# Side-chain swaps in a nanobody against a HicA family toxin

The target was a type II toxin-antitoxin system HicA family toxin from Aquimarina sp. MAR_2010_214.

Target sequence: MKQEGIYSVAQLAAYLKSEAYHLTYRQGSNDAYYNPRNRQYIFIPIFHERLLSKEEIIELFTESKATDLPPELEYHRFTLYLHAR

Starting nanobody, numbered sequentially along the chain: QVQLQESGGGLVQAGGSLRLSCAVSGSIFSNLVMGWYRQAPGKQREFVASISIRGRAGYRDSVKGRFTISRDNAKNTVYLQMNSLKPEDTAVYYCNADDPDAYLTGRKTDYWGQGTQVTVSS

In silico complex, binder last:
Amino acid sequence: MKQEGIYSVAQLAAYLKSEAYHLTYRQGSNDAYYNPRNRQYIFIPIFHERLLSKEEIIELFTESKATDLPPELEYHRFTLYLHAR
Amino acid sequence: QVQLQESGGGLVQAGGSLRLSCAVSGSIFSNLVMGWYRQAPGKQREFVASISIRGRAGYRDSVKGRFTISRDNAKNTVYLQMNSLKPEDTAVYYCNADDPDAYLTGRKTDYWGQGTQVTVSS
Repeated sequence: MKQEGIYSVAQLAAYLKSEAYHLTYRQGSNDAYYNPRNRQYIFIPIFHERLLSKEEIIELFTESKATDLPPELEYHRFTLYLHAR
Repeated sequence: QVQLQESGGGLVQAGGSLRLSCAVSGSIFSNLVMGWYRQAPGKQREFVASISIRGRAGYRDSVKGRFTISRDNAKNTVYLQMNSLKPEDTAVYYCNADDPDAYLTGRKTDYWGQGTQVTVSS
């Protein structure tokens, strides 16, 4: 049975890379991923093993304005990416 | 091993067009994020265009509207259609492949071609 709603920072980063975001710079305890389609940045915690809840991931998407889809749809696409592996 | 082979570079007059191709082998092409970068003499390599695994394209501002990146997953090939070329576009163009799945396993995540020269004369 798959564990839903809990994912690592590494998994989120792999998803962002799969959508052609570019890791650019570090700001404090976050890495900045640049979306060349809308020219916005999303900031992701630097600790790859850190676990994030569904709500935390949606909050990151919401606050960033860097997603291509509305935050909840972006989250769904993220989960489809991971589970298609 | 993932291998990238560019073609299509050359000499063209300003205002002209070229189409670059990059053939990919050694990996599942549809899982790769593909991109084009360029480097002029004495300058840093710079981003030109990228296309996600879902086919979403992004561009450097100075080429938007003139260049189009596309992918053909059946032919394992990415293209860069370059229109309205300017002398400022003169550079070696490099194909790039990024494998997001390799990131999770600690393998090499990105690969580069050897480059193809594009020269735009005035």

All structures and binding outcomes described here were computed, and none was measured.

## Valine in place of Tyr59 and glutamate in place of Asp110

The binder's Tyr59, in CDR2, only grazed the target's Pro36, while Asp110, in CDR3, had no lasting contact. Swapping both was predicted to boost binding over the starting design, and this variant became the running best. Val59 made a backbone hydrogen bond to the target's Arg39, whereas Glu110 still touched nothing consistently. The new bond may have helped, but neither swap was tested alone.

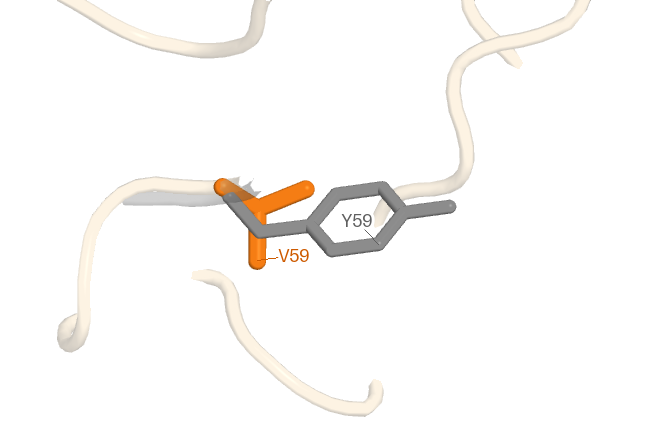
Valine in place of Tyr59, in the close-up colours of gray for the old side chain, orange for the new and blue for target residues, though none is near enough to be drawn here. Throughout, dashed lines are the polar contacts of just the one model drawn; the text goes by what most predictions agree on, which may be fewer bonds.

## Tyrosine in place of Gly58

Gly58, in the binder's CDR2, lay in faint contact with the target's Pro36 and Arg37. Tyrosine here brought a large predicted loss against the running best. The variant could not be placed reliably on the target, so its contacts were unknown. The ring may have lacked room, or the loop may have needed glycine's backbone freedom.

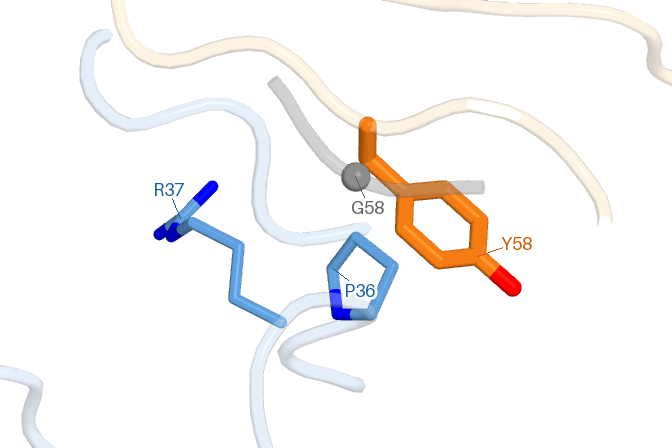
Tyrosine in place of Gly58, with the target's Pro36 and Arg37.

## Aspartate in place of Pro100

The binder's Pro100, in CDR3, rested against the target's Lys17 and Ser18. Aspartate was predicted to diminish binding sharply, and no dependable complex emerged. Although a carboxylate can pair with lysine, the swap removed a compact nonpolar ring that restricts the backbone, and that ring probably mattered more.

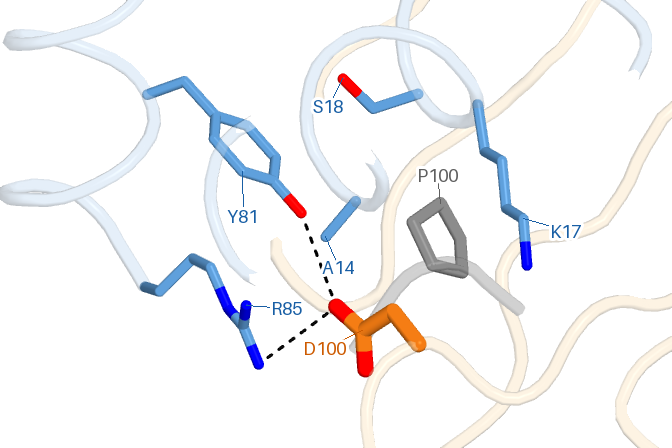
Aspartate in place of Pro100, with the target's Ala14, Lys17, Ser18, Tyr81 and Arg85.

## Tyrosine in place of Ser52

Ser52, in the binder's CDR2, sat against the target's Glu19. With tyrosine there, the predicted loss was severe and the binding arrangement uncertain. A site that held a small hydroxyl group was probably too tight for an aromatic ring.

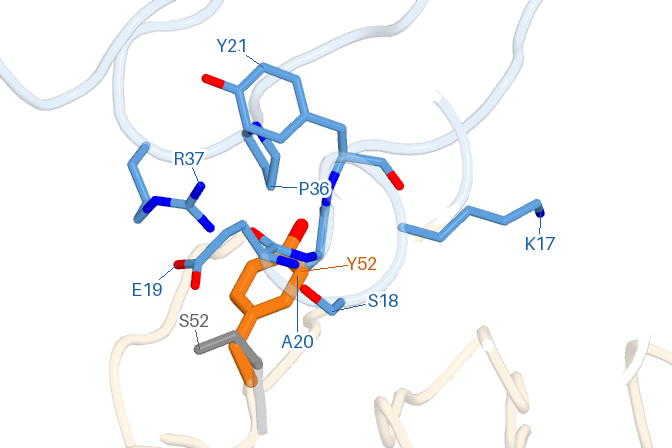
Tyrosine in place of Ser52, overlaid on the earlier design's pose, with the target's Lys17 through Tyr21, Pro36 and Arg37.

## Phenylalanine in place of Val33

In CDR1, the binder's Val33 nestled against the target's Ser18 and Ala20. Phenylalanine was predicted to diminish binding greatly, leaving no credible docked structure. Both side chains are hydrophobic, so size was the likely problem: the ring may have held the two surfaces apart.

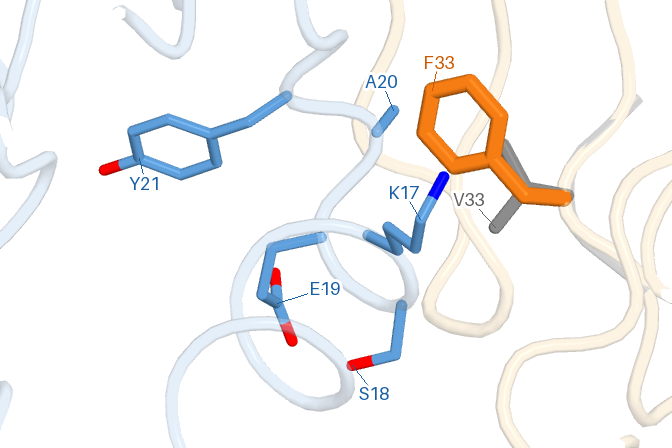
Phenylalanine in place of Val33, overlaid on the earlier design's pose, with the target's Lys17 through Tyr21.

## Glutamate in place of Asn31

The binder's Asn31, also in CDR1, just brushed the target's Arg85. Glutamate left predicted binding essentially unchanged, and the swap was not kept. Glu31 touched the arginine just as lightly and formed no salt bridge, which suggested that an opposite charge offered little at this edge of the interface.

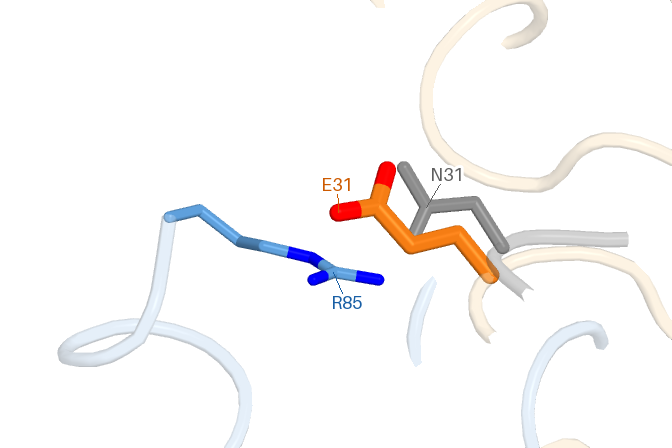
Glutamate in place of Asn31, with the target's Arg85.

## Valine in place of Ser52 and glutamate in place of Asp101

Besides Ser52, next to the target's Glu19, this variant changed the binder's Asp101, a CDR3 residue with a hydrogen bond to the target's Tyr81 and a salt bridge to its Arg85. The pair produced a large predicted loss, with no trustworthy placement on the target. Valine put a branched nonpolar group beside a carboxylate, and glutamate kept the charge but lengthened its reach. Either could have spoiled the fit.

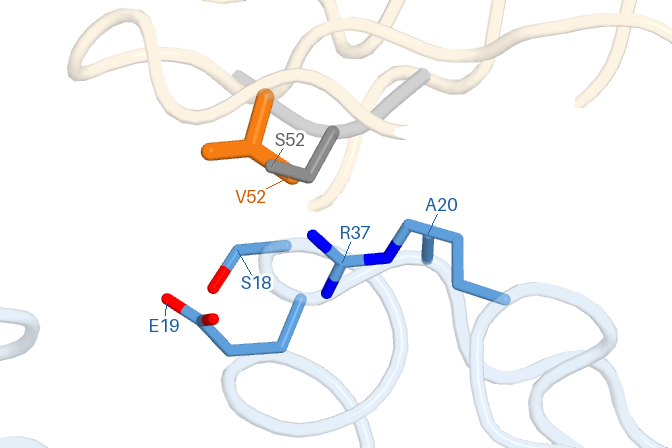
Valine in place of Ser52, with the target's Ser18, Glu19, Ala20 and Arg37.

## Asparagine in place of Ile53

The binder's Ile53, in CDR2, formed a backbone-to-backbone hydrogen bond with the target's Ser18 and packed against Ser18 and Tyr81. Asparagine was predicted to diminish binding steeply, and the complex could not be modelled with confidence. Its backbone could in principle make the same bond, so the likelier cause was the loss of nonpolar packing against the target's aromatic ring.

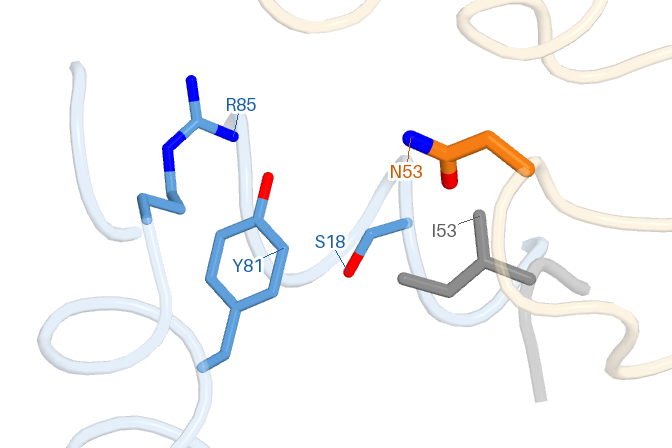
Asparagine in place of Ile53, with the target's Ser18, Tyr81 and Arg85.

## Tyrosine in place of Thr109

Thr109, in the binder's CDR3, made no persistent contact with the target. Tyrosine gave a predicted gain and joined Val59 and Glu110 in the running best. The longer side chain reached the target's Lys17 and packed against it. Lysine carries a hydrocarbon stem beneath its charged tip, which plausibly made it a good partner for the ring.

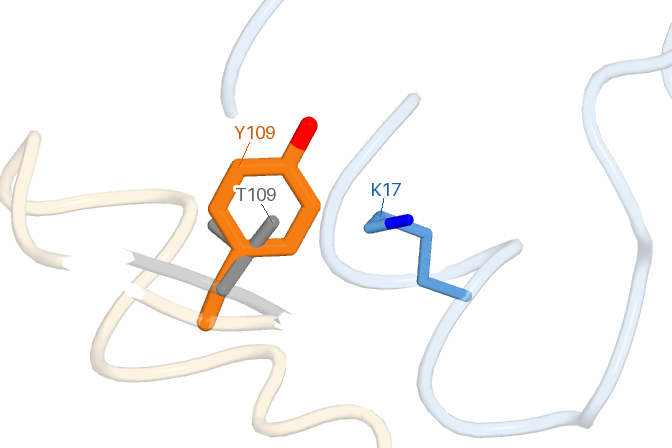
Tyrosine in place of Thr109, with the target's Lys17.

## Serine in place of Asp98 and leucine in place of Tyr109

Both of these binder CDR3 residues engaged the target's Lys17, Asp98 through a salt bridge and Tyr109 through packing. A heavy predicted loss followed the double swap, and no reliable binding mode was found. Removing the countercharge and the ring together probably left the lysine poorly held, though the share of each was unknown.

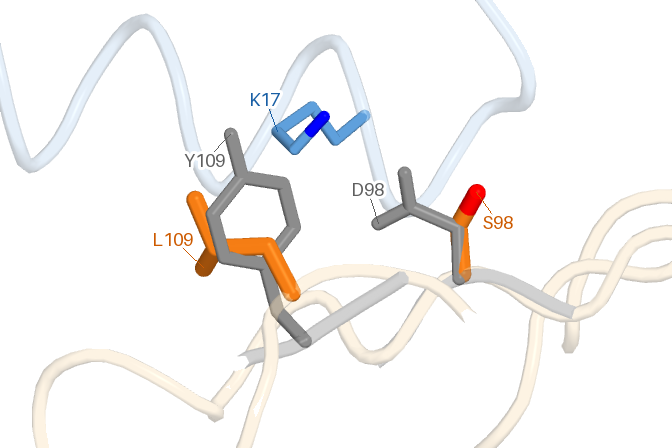
Serine in place of Asp98 and leucine in place of Tyr109, overlaid on the earlier design's pose, with the target's Lys17.

## Proline in place of Tyr109

This variant changed only the binder's Tyr109, which lay against the target's Lys17. Proline was predicted to diminish binding substantially. Pro109 hardly reached the lysine, and other binder residues suffered too: Tyr103 lost its hydrogen bond to the target's His48, and Leu104 its packing on the target's Gln11 and Ala14. These wider losses suggested that proline's constrained backbone had reshaped CDR3.

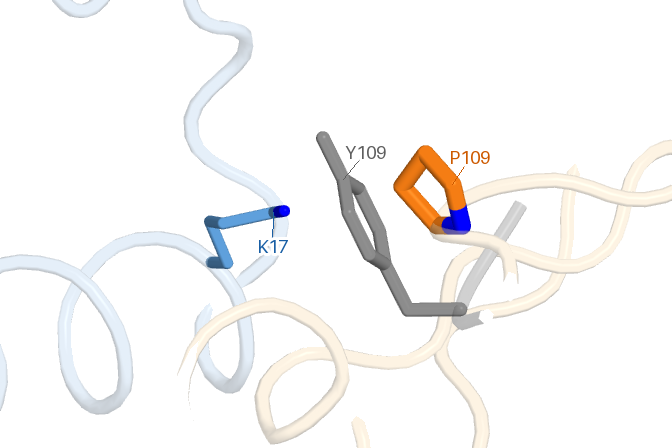
Proline in place of Tyr109, with the target's Lys17.

## Serine in place of Arg54

The binder's Arg54, in CDR2, formed a salt bridge with the target's Glu19 and packed against it, but also pressed on the target's positively charged Arg77. Serine brought a large predicted gain, and the variant became the running best.

Ser54 hydrogen-bonded to Glu19, as the binder's Ser52 now did too. The binder's Arg56 gained packing on Glu19 and a hydrogen bond to the target's Tyr15. Removing a bulky positive group probably relieved repulsion from Arg77 and let the loop settle around the glutamate. A salt bridge could evidently be worth giving up when its charge had an unfavorable neighbor.

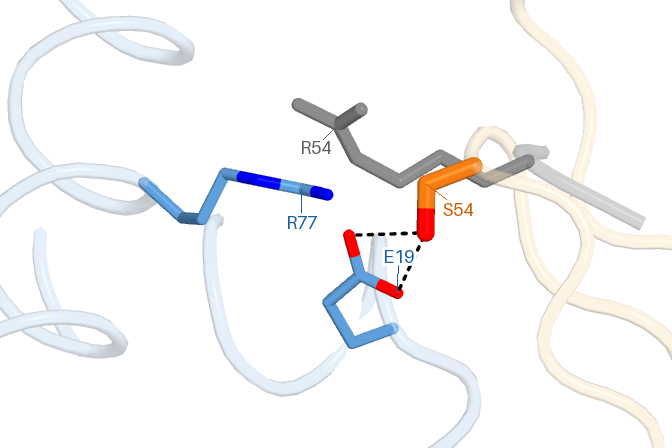
Serine in place of Arg54, with the target's Glu19 and Arg77.

## Lysine in place of Ser52 and of Tyr103

The binder's Ser52 now both touched and hydrogen-bonded to the target's Glu19, while Tyr103, in CDR3, covered the target's Ala13, Ala14 and Lys17. The two lysines were predicted to diminish binding drastically, with no convincing complex. Lys52 may have been too long for its site despite the favorable charge, and Lys103 may have been repelled by the target's Lys17. The two effects could not be separated.

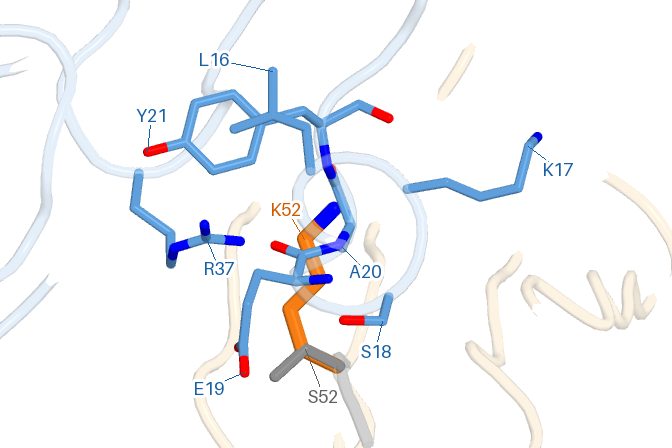
Lysine in place of Ser52, overlaid on the earlier design's pose, with the target's Leu16 through Tyr21 and Arg37.

## Threonine in place of Ile53

The binder's Ile53 still packed on the target's Ser18 and Tyr81 and shared a backbone hydrogen bond with Ser18. Threonine gave a predicted loss. Thr53 kept its contacts with Ser18 and even added a hydrogen bond to that residue's backbone, but no longer packed on Tyr81. As with asparagine, a polar group seemed a poor exchange for hydrophobic contact, although threonine's isoleucine-like branching may have softened the loss.

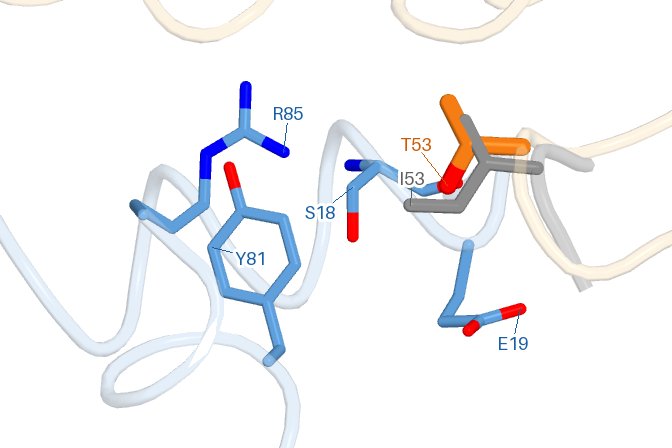
Threonine in place of Ile53, with the target's Ser18, Glu19, Tyr81 and Arg85.

## Glycine in place of Asp101

In the running best, the binder's Asp101 held a salt bridge to the target's Arg85. Glycine was predicted to diminish binding markedly. Gly101 only skimmed the target's Tyr81 and Arg85, and the binder's Arg56 lost its hydrogen bond to the target's Tyr15. The missing charge pair was the likeliest cause, perhaps compounded by a looser loop.

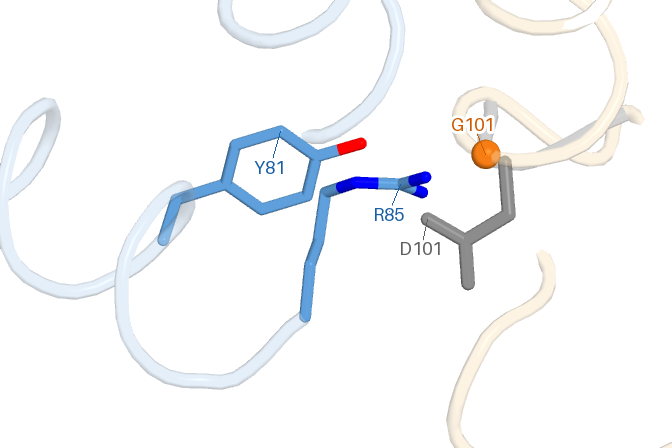
Glycine in place of Asp101, with the target's Tyr81 and Arg85.

## Tyrosine in place of Arg56 and phenylalanine in place of Leu104

The binder's Arg56, in CDR2, formed salt bridges with the target's Glu19, Asp68 and Glu74 and a hydrogen bond with its Tyr15, despite lying near the target's Arg37 and Arg77. Leu104, in the binder's CDR3, packed on the target's Ala10 and Ala14. Together the swaps caused a large predicted loss.

Tyr56 packed against both target arginines and hydrogen-bonded to Arg77, but the salt bridges were gone. Phe104 touched the target's Ala10 and Gln11, while the binder's Tyr103 and Tyr109 lost their packing on the target's Ala13 and Lys17, respectively. Both leaving the acidic cluster unpaired and displacing CDR3 could have contributed.

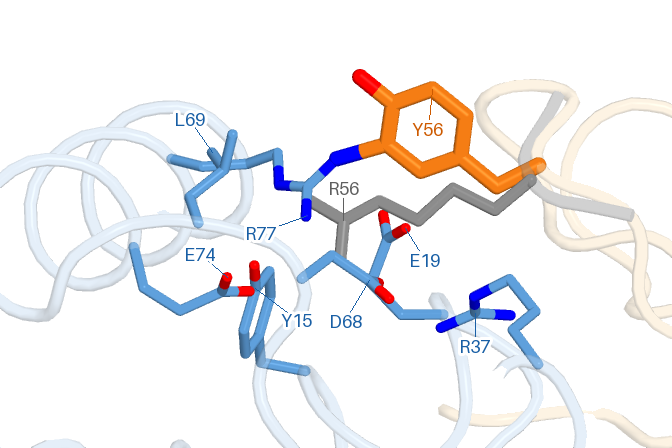
Tyrosine in place of Arg56, with the target's Tyr15, Glu19, Arg37, Asp68, Leu69, Glu74 and Arg77.

## Phenylalanine in place of Val59 and aspartate in place of Tyr103

The binder's Val59 had only marginal contact with the target's Pro36, whereas Tyr103 lay across the target's Ala13, Ala14 and Lys17. This combination was predicted to diminish binding. Phe59 merely grazed the target's Pro36 and Arg39. Asp103 formed a salt bridge with Lys17, but the binder's Asp98 lost its own, and Leu104 and Tyr109 lost their packing on the target's Ala14 and Lys17, respectively. One charge pair seemed to have replaced another at the cost of packing, although a role for Phe59 could not be excluded.

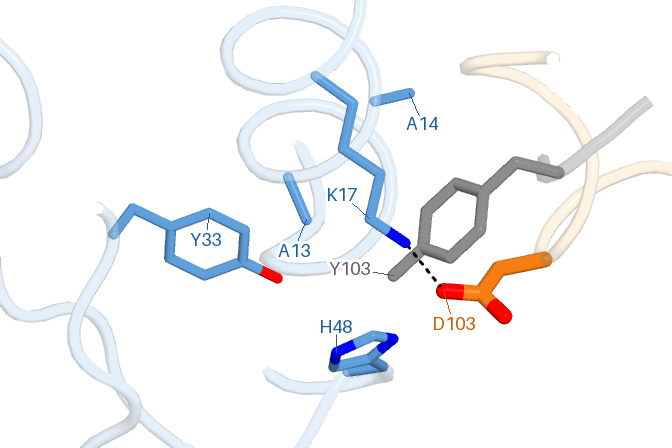
Aspartate in place of Tyr103, with the target's Ala13, Ala14, Lys17, Tyr33 and His48.

## Methionine in place of Ser50

Ser50, in the binder's CDR2, lightly touched the target's Ala20, His22 and Pro36. The predicted loss with methionine was large, and the binder's position on the target became uncertain. The light contacts did not explain this, though the gap may have been too small for a long side chain.

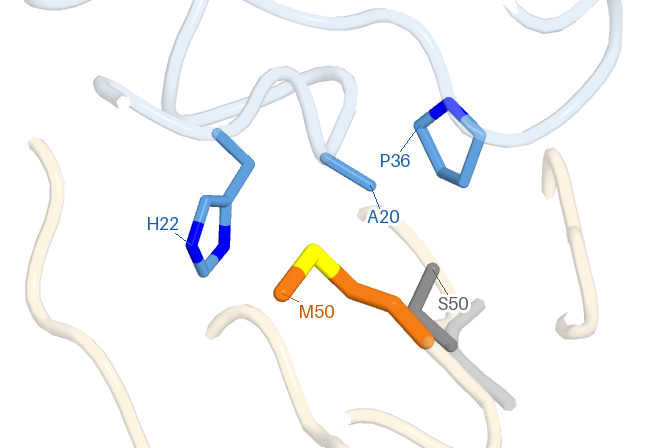
Methionine in place of Ser50, with the target's Ala20, His22 and Pro36.

## Glycine in place of Asp98

The binder's Asp98 both packed against the target's Lys17 and formed a salt bridge with it. Glycine was predicted to diminish binding severely, and no well-defined complex resulted. Together with the earlier variant carrying serine here, this pointed to a need for the carboxylate, though glycine may also have loosened CDR3.

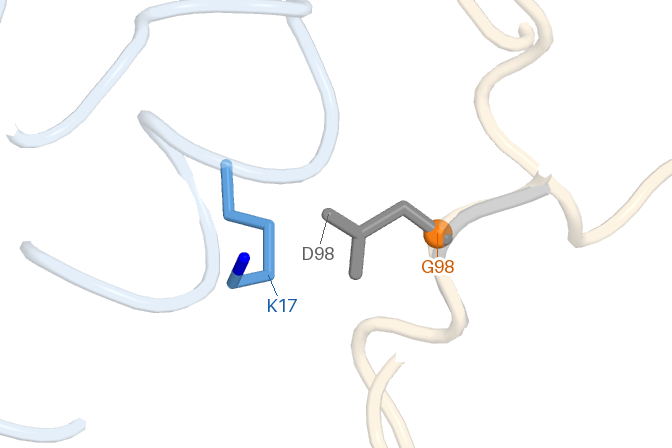
Glycine in place of Asp98, overlaid on the earlier design's pose, with the target's Lys17.

## The best design and what the predictions favor

The best design overall carried serine in place of Arg54, valine in place of Tyr59, tyrosine in place of Thr109 and glutamate in place of Asp110. It showed a large predicted gain over the start, with a confidently modelled interface.

Final sequence: QVQLQESGGGLVQAGGSLRLSCAVSGSIFSNLVMGWYRQAPGKQREFVASISISGRAGVRDSVKGRFTISRDNAKNTVYLQMNSLKPEDTAVYYCNADDPDAYLTGRKYEYWGQGTQVTVSS

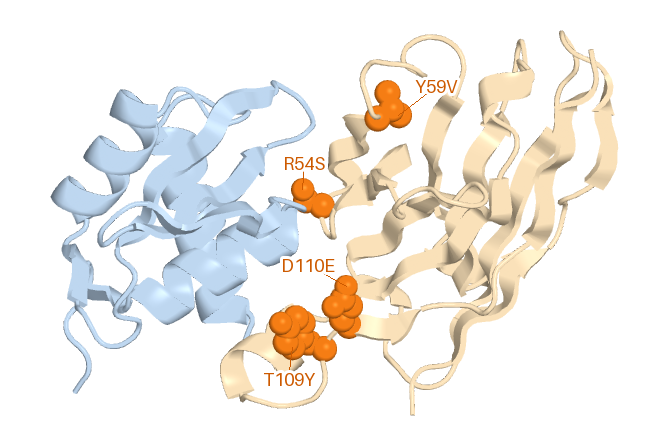
The whole final complex, with the target in pale blue, the binder in pale orange and the side chains that differ from the start as orange spheres.

Around the target's Glu19, the predictions favored small hydrogen-bonding side chains at binder positions 52 and 54, with Arg56 reaching the acidic cluster of Glu19, Asp68 and Glu74. At the target's Lys17 they favored a binder aspartate at 98 and packing from Pro100, Tyr103 and Tyr109. The target's Arg85 was best served by the binder's Asp101.

Nonpolar contacts completed the modelled interface: the binder's Val33 on the target's Ser18 and Ala20, Ile53 on Ser18 and Tyr81, and Tyr103 and Leu104 along the target's alanine-rich helix. In the binder's framework, Phe47 met the target's His22 and Pro36, and Asp61 paired with its Arg39, but neither was varied.

The predictions argued against bulky side chains at binder positions 33, 50, 52 and 58, polar ones at 53, arginine at 54 beside the target's Arg77, and proline at 109. They also disfavored stripping the carboxylates from 98 and 101, or trading the packing of Pro100 for a charge.